Q: An arginine on one of the target's helices sits among leucines, an isoleucine and a phenylalanine, offering both charge and a greasy surface. The target is a DUF2247 family protein from Saprospiraceae, possibly just one domain: MEAWEIDFEWLRIRHFLKDLMDQEKLPDLNNVLLLIGIRELGQAKEEWTKEEKRDLMNVAVCTLLEMEGYYQFHALDEEGWPHFEQLKPFDIKGVKDQEEWLKHKVIHYFKAKVFEDEVSVE

The starting design is a 94-residue minibinder: NEDEEEEREDRIEELLDIVEDEADEMTAAEFNQAVVILILLLMSNGGKNPEAKKKHLERLIEILERYEERYPDDPKVQRMLRKLERILERLESQ

The predicted pose of the binder on its target:
């Protein structure tokens, strides 16, 4: 996927989420990752603590990496939080543009997991 | 896969049960977040189990209609109802 296609799809997702959440501003990457984590958790809360937000971001990143084969869902804990097992090493330091990489994986997540009924299957 | 679809279905049902049973005890912010998450979960289920999606959408619409009656000053509910009704109409046209 070319850089202009990533920018287009990223803006599309941000507008979709802004409208869904009925907010005044487009969500940034961290806001989108947080929402992905909350969707995977499947629980709602008025306020998330700083520690909980970090954990939700980790759930989001592990979910994105699972789609790439680096992690695998292991189990839910007693509070319903997903825990992942690392299947193969992933070195984020080796990614030159980590933000652009994450946007690309977020686009993949939404197309595969949220918009999955959008077009003819074949 | 089937395991992921079953887990998503279980999460949808659990969250719907919580919202339906606890709506009066939830804050507006908490309720709105739950509805957003439910919509995001339900969008992904349309092509594989449309009957379950229809049932869940109808439950969520009923929950929102009751919330609107109790808290008519929250205009977000009407916008969410319109979104859900459009999703349901599209599903019924299939």
């Amino acid at each position: 996927m070319e850089a202009w296609e990533i920018d287009f799809e990223w803006l599309r997702i941000r507008h979709f989420l802004k409208d869904l959440m009925d907010q005044e501003k487009l969500p940034d990457l961290n806001n989108v990752l947080l929402l992905i984590g909350i969707r995977e958790l499947g629980q709602a809360k008025e306020e998330w603590t700083k520690e909980e937000k970090r954990d939700l971001m980790n759930v989001a990143v592990c979910t994105l990496l699972e789609m790439e084969g680096y992690y695998q869902f292991h189990a839910l804990d007693e509070e319903g939080w997903p825990h992942f097992e690392q299947l193969k090493p992933f070195d984020i330091k080796g990614v030159k543009d980590q933000e652009e990489w994450l946007k690309h994986k977020v686009i993949h997540y939404f197309k595969a997991k949220v918009f999955e009924d959008e077009v003819s299957v074949e | 896969n089937e395991d992921e679809e079953e887990e998503r279905e279980d999460r949808i049902e659990e969250l719907l049960d919580i919202v339906e049973d606890e709506a009066d005890e939830m804050t507006a912010a908490e309720f709105n977040q739950a509805v957003v998450i439910l919509i995001l979960l339900l969008m992904s289920n349309g092509g594989k189990n449309p009957e379950a999606k229809k049932k869940h959408l109808e439950r969520l619409i009923e929950i929102l209609e009751r919330y609107e009656e109790r808290y008519p000053d929250d205009p977000k509910v009407q916008r969410m109802l319109r979104k859900l009704e459009r999703i349901l109409e599209r599903l019924e046209s299939q």

How do they meet?

A: The binder's second helix lies against that arginine, target R39, and its hydrophobic neighbors, while the first and fourth helices add mostly polar contacts. All structures and binding effects here come from computation, not experiment.

Q: What do binder mutations E4->D, E30->D and L41->G do?

A: The design is predicted to bind far worse than the start, our current lead. Originally, E4 pairs with target K113, E30 rests against target K45 and E46, and L41 against target R39. All three side chains shrink, and no reliable pose emerges to single one out.

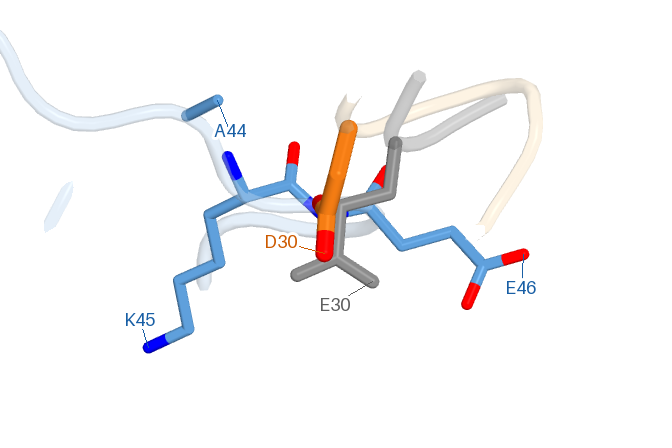
E30->D near target A44, K45 and E46, with the old side chain gray, the new one orange and target residues blue. These views use one predicted model apiece and draw its polar contacts as dashes; the discussion ignores those that don't recur across predictions.

Q: And R11->H, L40->W and R79->K?

A: Predicted binding is reduced. H11 loses the arginine's hydrogen bond to the target's E40 backbone, and K79 pairs with target D19 instead of D22. L40 nestles among target F16, L20, L35 and R39; tryptophan leaves F16 and reaches L17, M21, F110 and V114. The binder shifts, perhaps to accommodate that bulk.

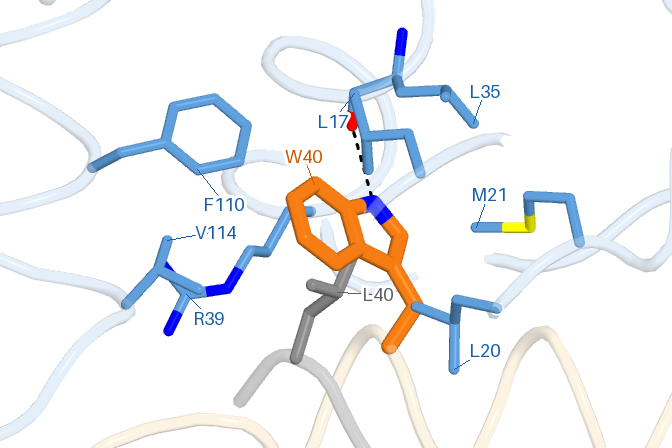
L40->W among target L17, L20, M21, L35, R39, F110 and V114.

Q: What about R11->A, Q33->Y and K48->E?

A: This scores far below the current lead, with no dependable pose. Binder K48 has no lasting contact to lose, but Q33's amide hydrogen-bonds to target W48 and the K45 backbone. Losing those bonds, or R11's, may be responsible.

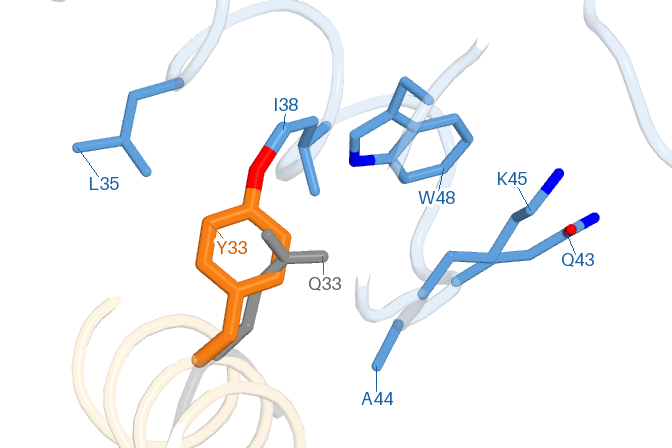
Q33->Y near target I38, A44, K45 and W48.

Q: Suppose we combine Q33->N, I37->M and K76->A?

A: The design is predicted to bind far worse, and its placement is uncertain. Asparagine may be too short for Q33's hydrogen bonds, though I37's fit against target I38 and R39 and K76's contact with target D22 are also at stake.

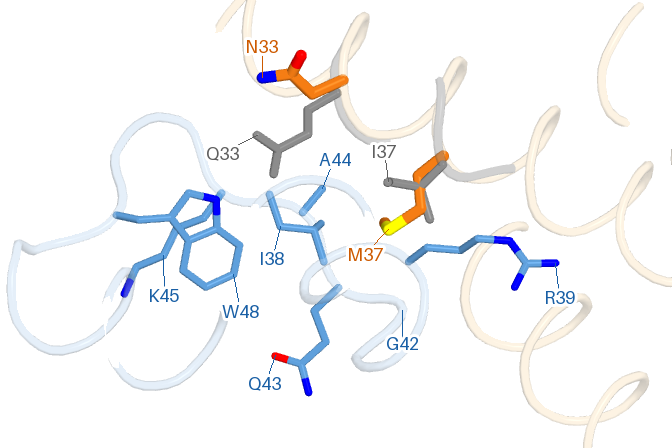
Q33->N and I37->M, laid onto the earlier design's pose, near target I38, R39, K45 and W48.

Q: How do E30->N, A34->S and R79->L fare?

A: They reduce predicted binding. N30 keeps target E46 but loses K45, and position 34 only grazes target A44 either way. Leucine cannot replace R79's salt bridge to target D22, a plausible cost.

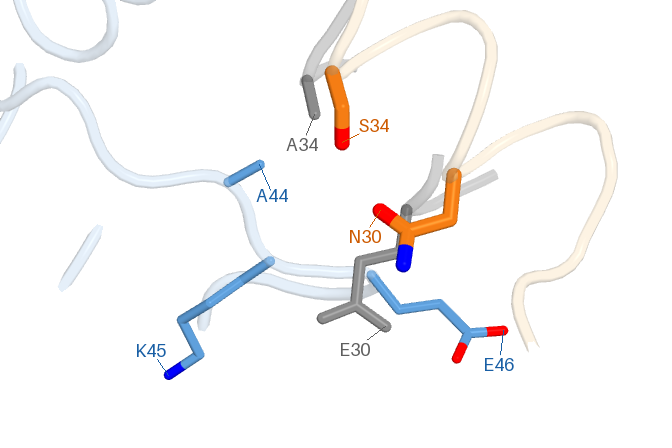
E30->N and A34->S beside target A44, K45 and E46.

Q: And E4->K, I37->L and L41->A?

A: Predicted binding is greatly reduced, and no trustworthy pose remains. The charge facing target K113 is reversed, and both side chains against target R39 are reshaped, so the cause is unresolved.

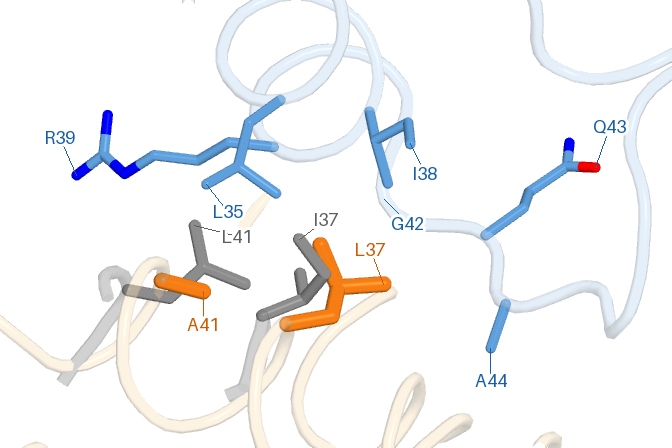
I37->L and L41->A near target L35, I38, R39 and G42.

Q: What does I37->V do alone?

A: Predicted binding is essentially unchanged. Valine trades target I38 and R39 for G42, suggesting that a smaller branched side chain suffices. The current lead stays.

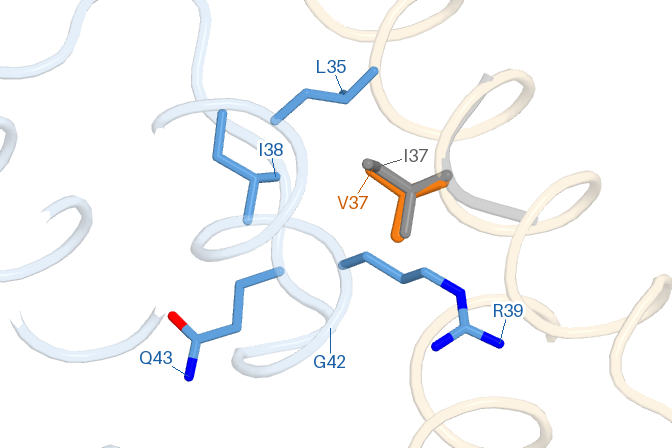
I37->V near target I38, R39 and G42.

Q: What about E22->N, A29->G and K83->R?

A: The design scores below the current lead. Binder position 22 makes no lasting contact either way, and G29 loses most of alanine's contact with target E46. R83 still lies against target D19 and L20 but lacks lysine's salt bridge to D19. Glycine may also loosen the helix.

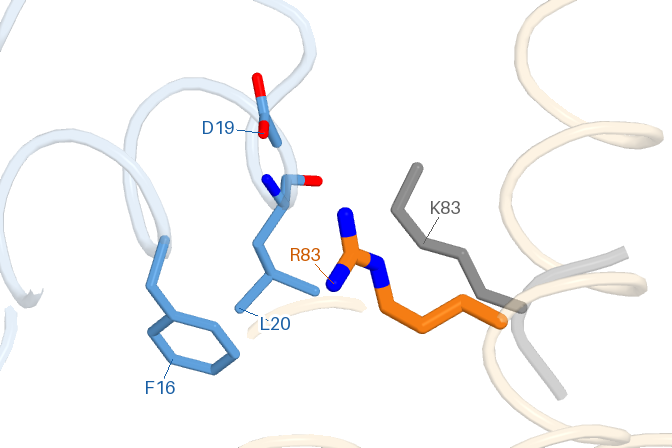
K83->R beside target F16, D19 and L20.

Q: And R11->Y by itself?

A: It is predicted to bind far worse, with no credible pose. This isolates position 11: arginine's long, positive side chain probably suits the backbone oxygen of target E40 in a way tyrosine cannot copy.

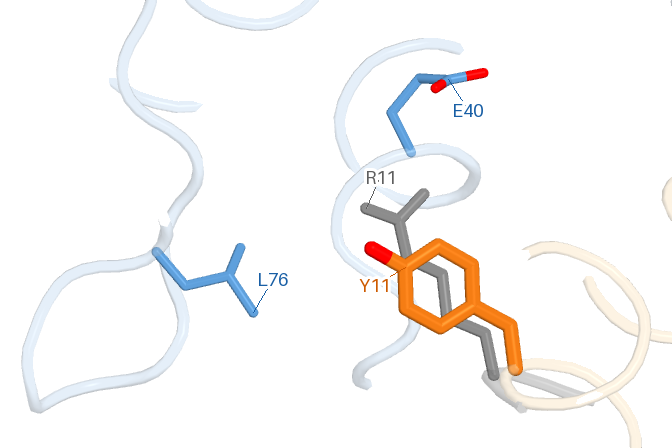
R11->Y near target E40 and L76.

Q: What happens with M80->K?

A: Predicted binding is improved. Methionine only brushes target L20, whereas lysine hydrogen-bonds to that residue's backbone and forms a salt bridge with target D22. A positive tip appears to suit this acidic edge. This design becomes the current lead.

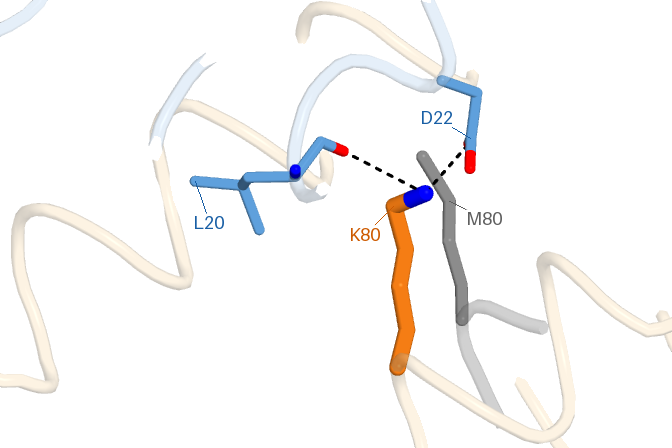
M80->K beside target L20 and D22.

Q: On that background, what about E4->R, N32->G and K76->L?

A: The design is predicted to bind worse. R4 replaces an awkward approach to target E66 with salt bridges to target E40 and E66, and L76 still touches target D22. G32 loses faint contact with target M21 and D22. The contacts hardly explain the drop; a helix-weakening glycine or the lost charge near D22 might.

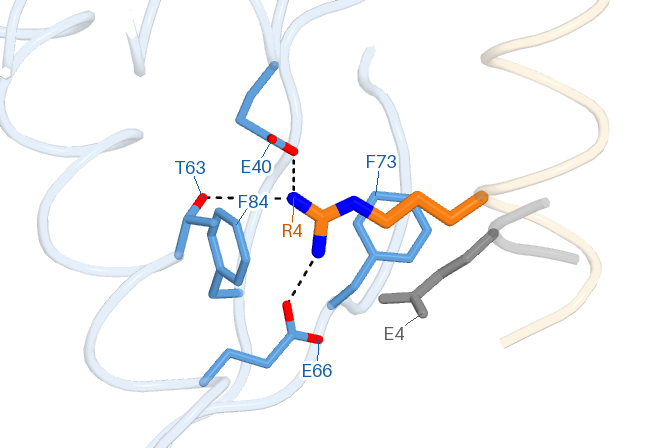
E4->R near target E40, E66 and F73.

Q: And E7->R, N32->H and K83->R?

A: This scores far above the current lead and replaces it. R7 keeps target F73 but leaves L76, H32 has no lasting contact, and R83 stays against target L20. Elsewhere, binder R11 gains target G42, K80 settles against target L20, and E4 no longer crowds target E66. Added positive charge may suit this acidic target, but no single mutation can be credited.

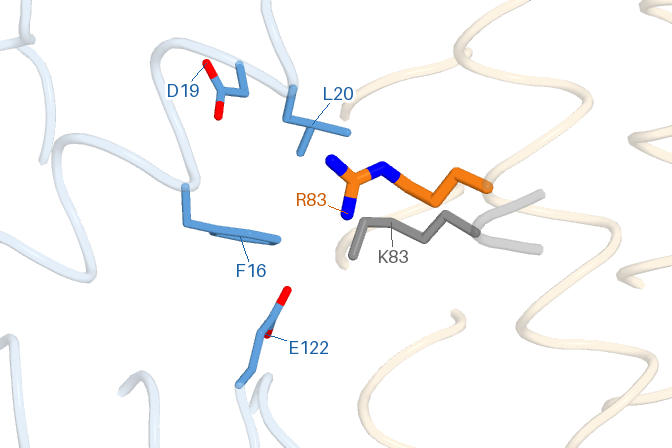
K83->R near target F16, D19, L20 and E122.

Q: What do R7->L, R11->N and I37->M do from there?

A: They greatly reduce predicted binding. L7 moves from target F73 to L76, while M37 keeps target I38 and R39. N11 bonds to the target's L41 backbone but gives up arginine's backbone bonds to target R39 and E40 and its salt bridge with E40. That loss is a likely contributor, given R11->Y.

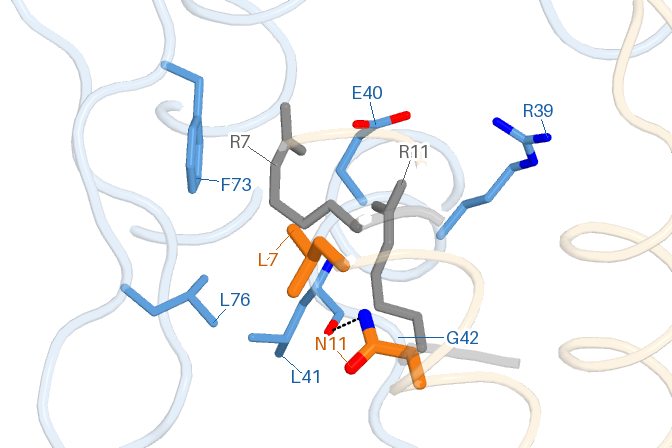
R11->N and R7->L near target R39, E40, L41, G42, F73 and L76.

Q: How about L41->H, M43->F and S44->H?

A: Predicted binding is about the same. H41 adds a hydrogen bond to the target's R39 backbone, F43 adds target F115 to F16, and H44 bonds with target V114 and E116, where serine has little contact. Losses elsewhere, including binder I37 against target R39, may offset these gains. The current lead is kept.

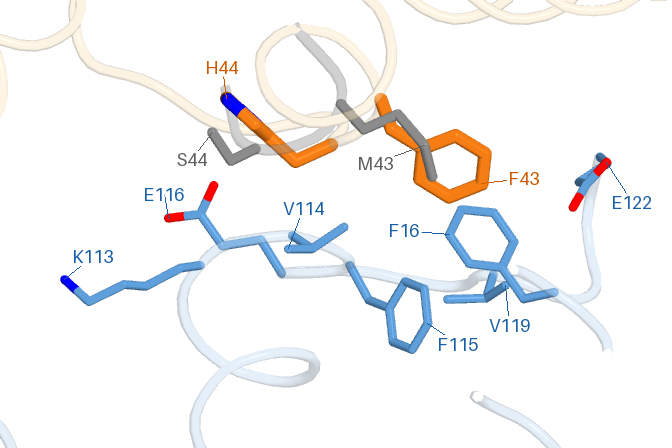
S44->H and M43->F near target F16, V114, F115 and E116.

Q: And L40->F, L41->V and R79->L?

A: The design is predicted to bind far worse. F40 exchanges target F16 and L20 for L17 and F110, V41 keeps target R39, and L79 forfeits the salt bridge to target D22. The binder shifts, as with L40->W, and its T27 loses target E46. An aromatic ring may fit poorly here, though the mutations are not separated.

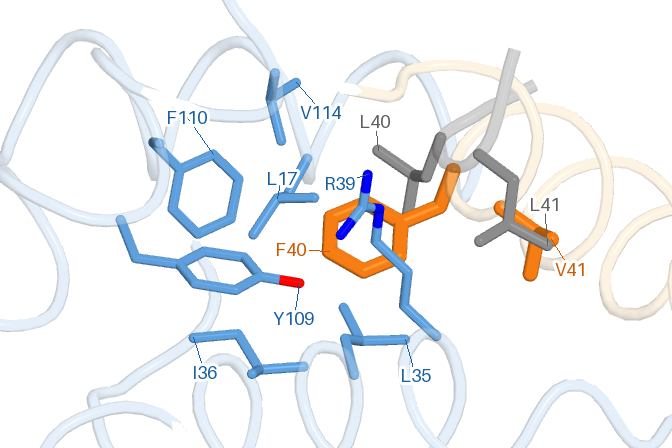
L40->F and L41->V near target L17, L35, R39 and F110.

Q: What does I37->V do in the current lead?

A: It again leaves predicted binding essentially unchanged. Valine swaps target I38 and R39 for G42, as before, and isoleucine is retained.

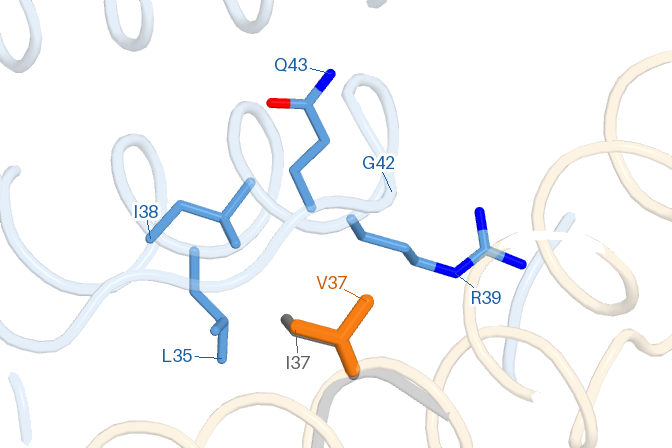
I37->V beside target I38, R39 and G42.

Q: Which design is best overall?

A: The one carrying M80->K, E7->R, N32->H and K83->R, which is predicted to bind far better than the start: NEDEEERREDRIEELLDIVEDEADEMTAAEFHQAVVILILLLMSNGGKNPEAKKKHLERLIEILERYEERYPDDPKVQRKLRRLERILERLESQ

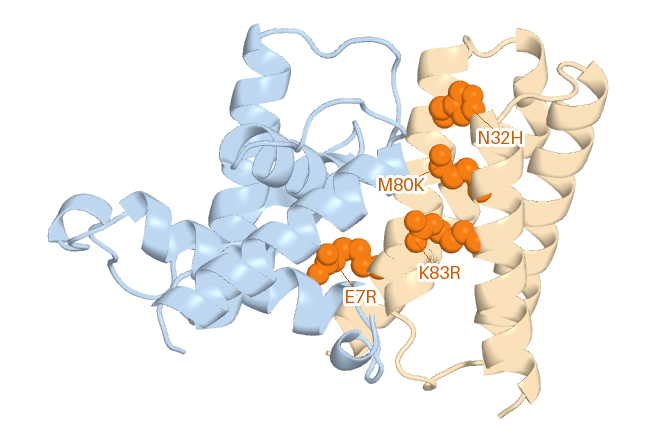
The final complex, with the target pale blue, the binder pale orange and side chains that differ from the start as orange spheres.

Q: What does this target want from a binder?

A: The predictions favor a hydrophobic center, with binder V36, I37, I39, L40, L41 and M43 covering target F16, L20, M21, L35, I38 and R39. Valine also serves at 37. Around that center, they favor long polar side chains: R11 at target E40, Q33 at target K45 and W48, and K80 with R79 at target D22. Single mutations support R11 and K80; the case for Q33 and R79, like the benefit of R7, H32 and R83, rests on combinations.

They argue most clearly against replacing R11. More tentatively, they disfavor aromatics at 40, small residues at 41, glycine in the second helix and removing positive charge near target D22. Extra contacts alone do not guarantee better predicted binding.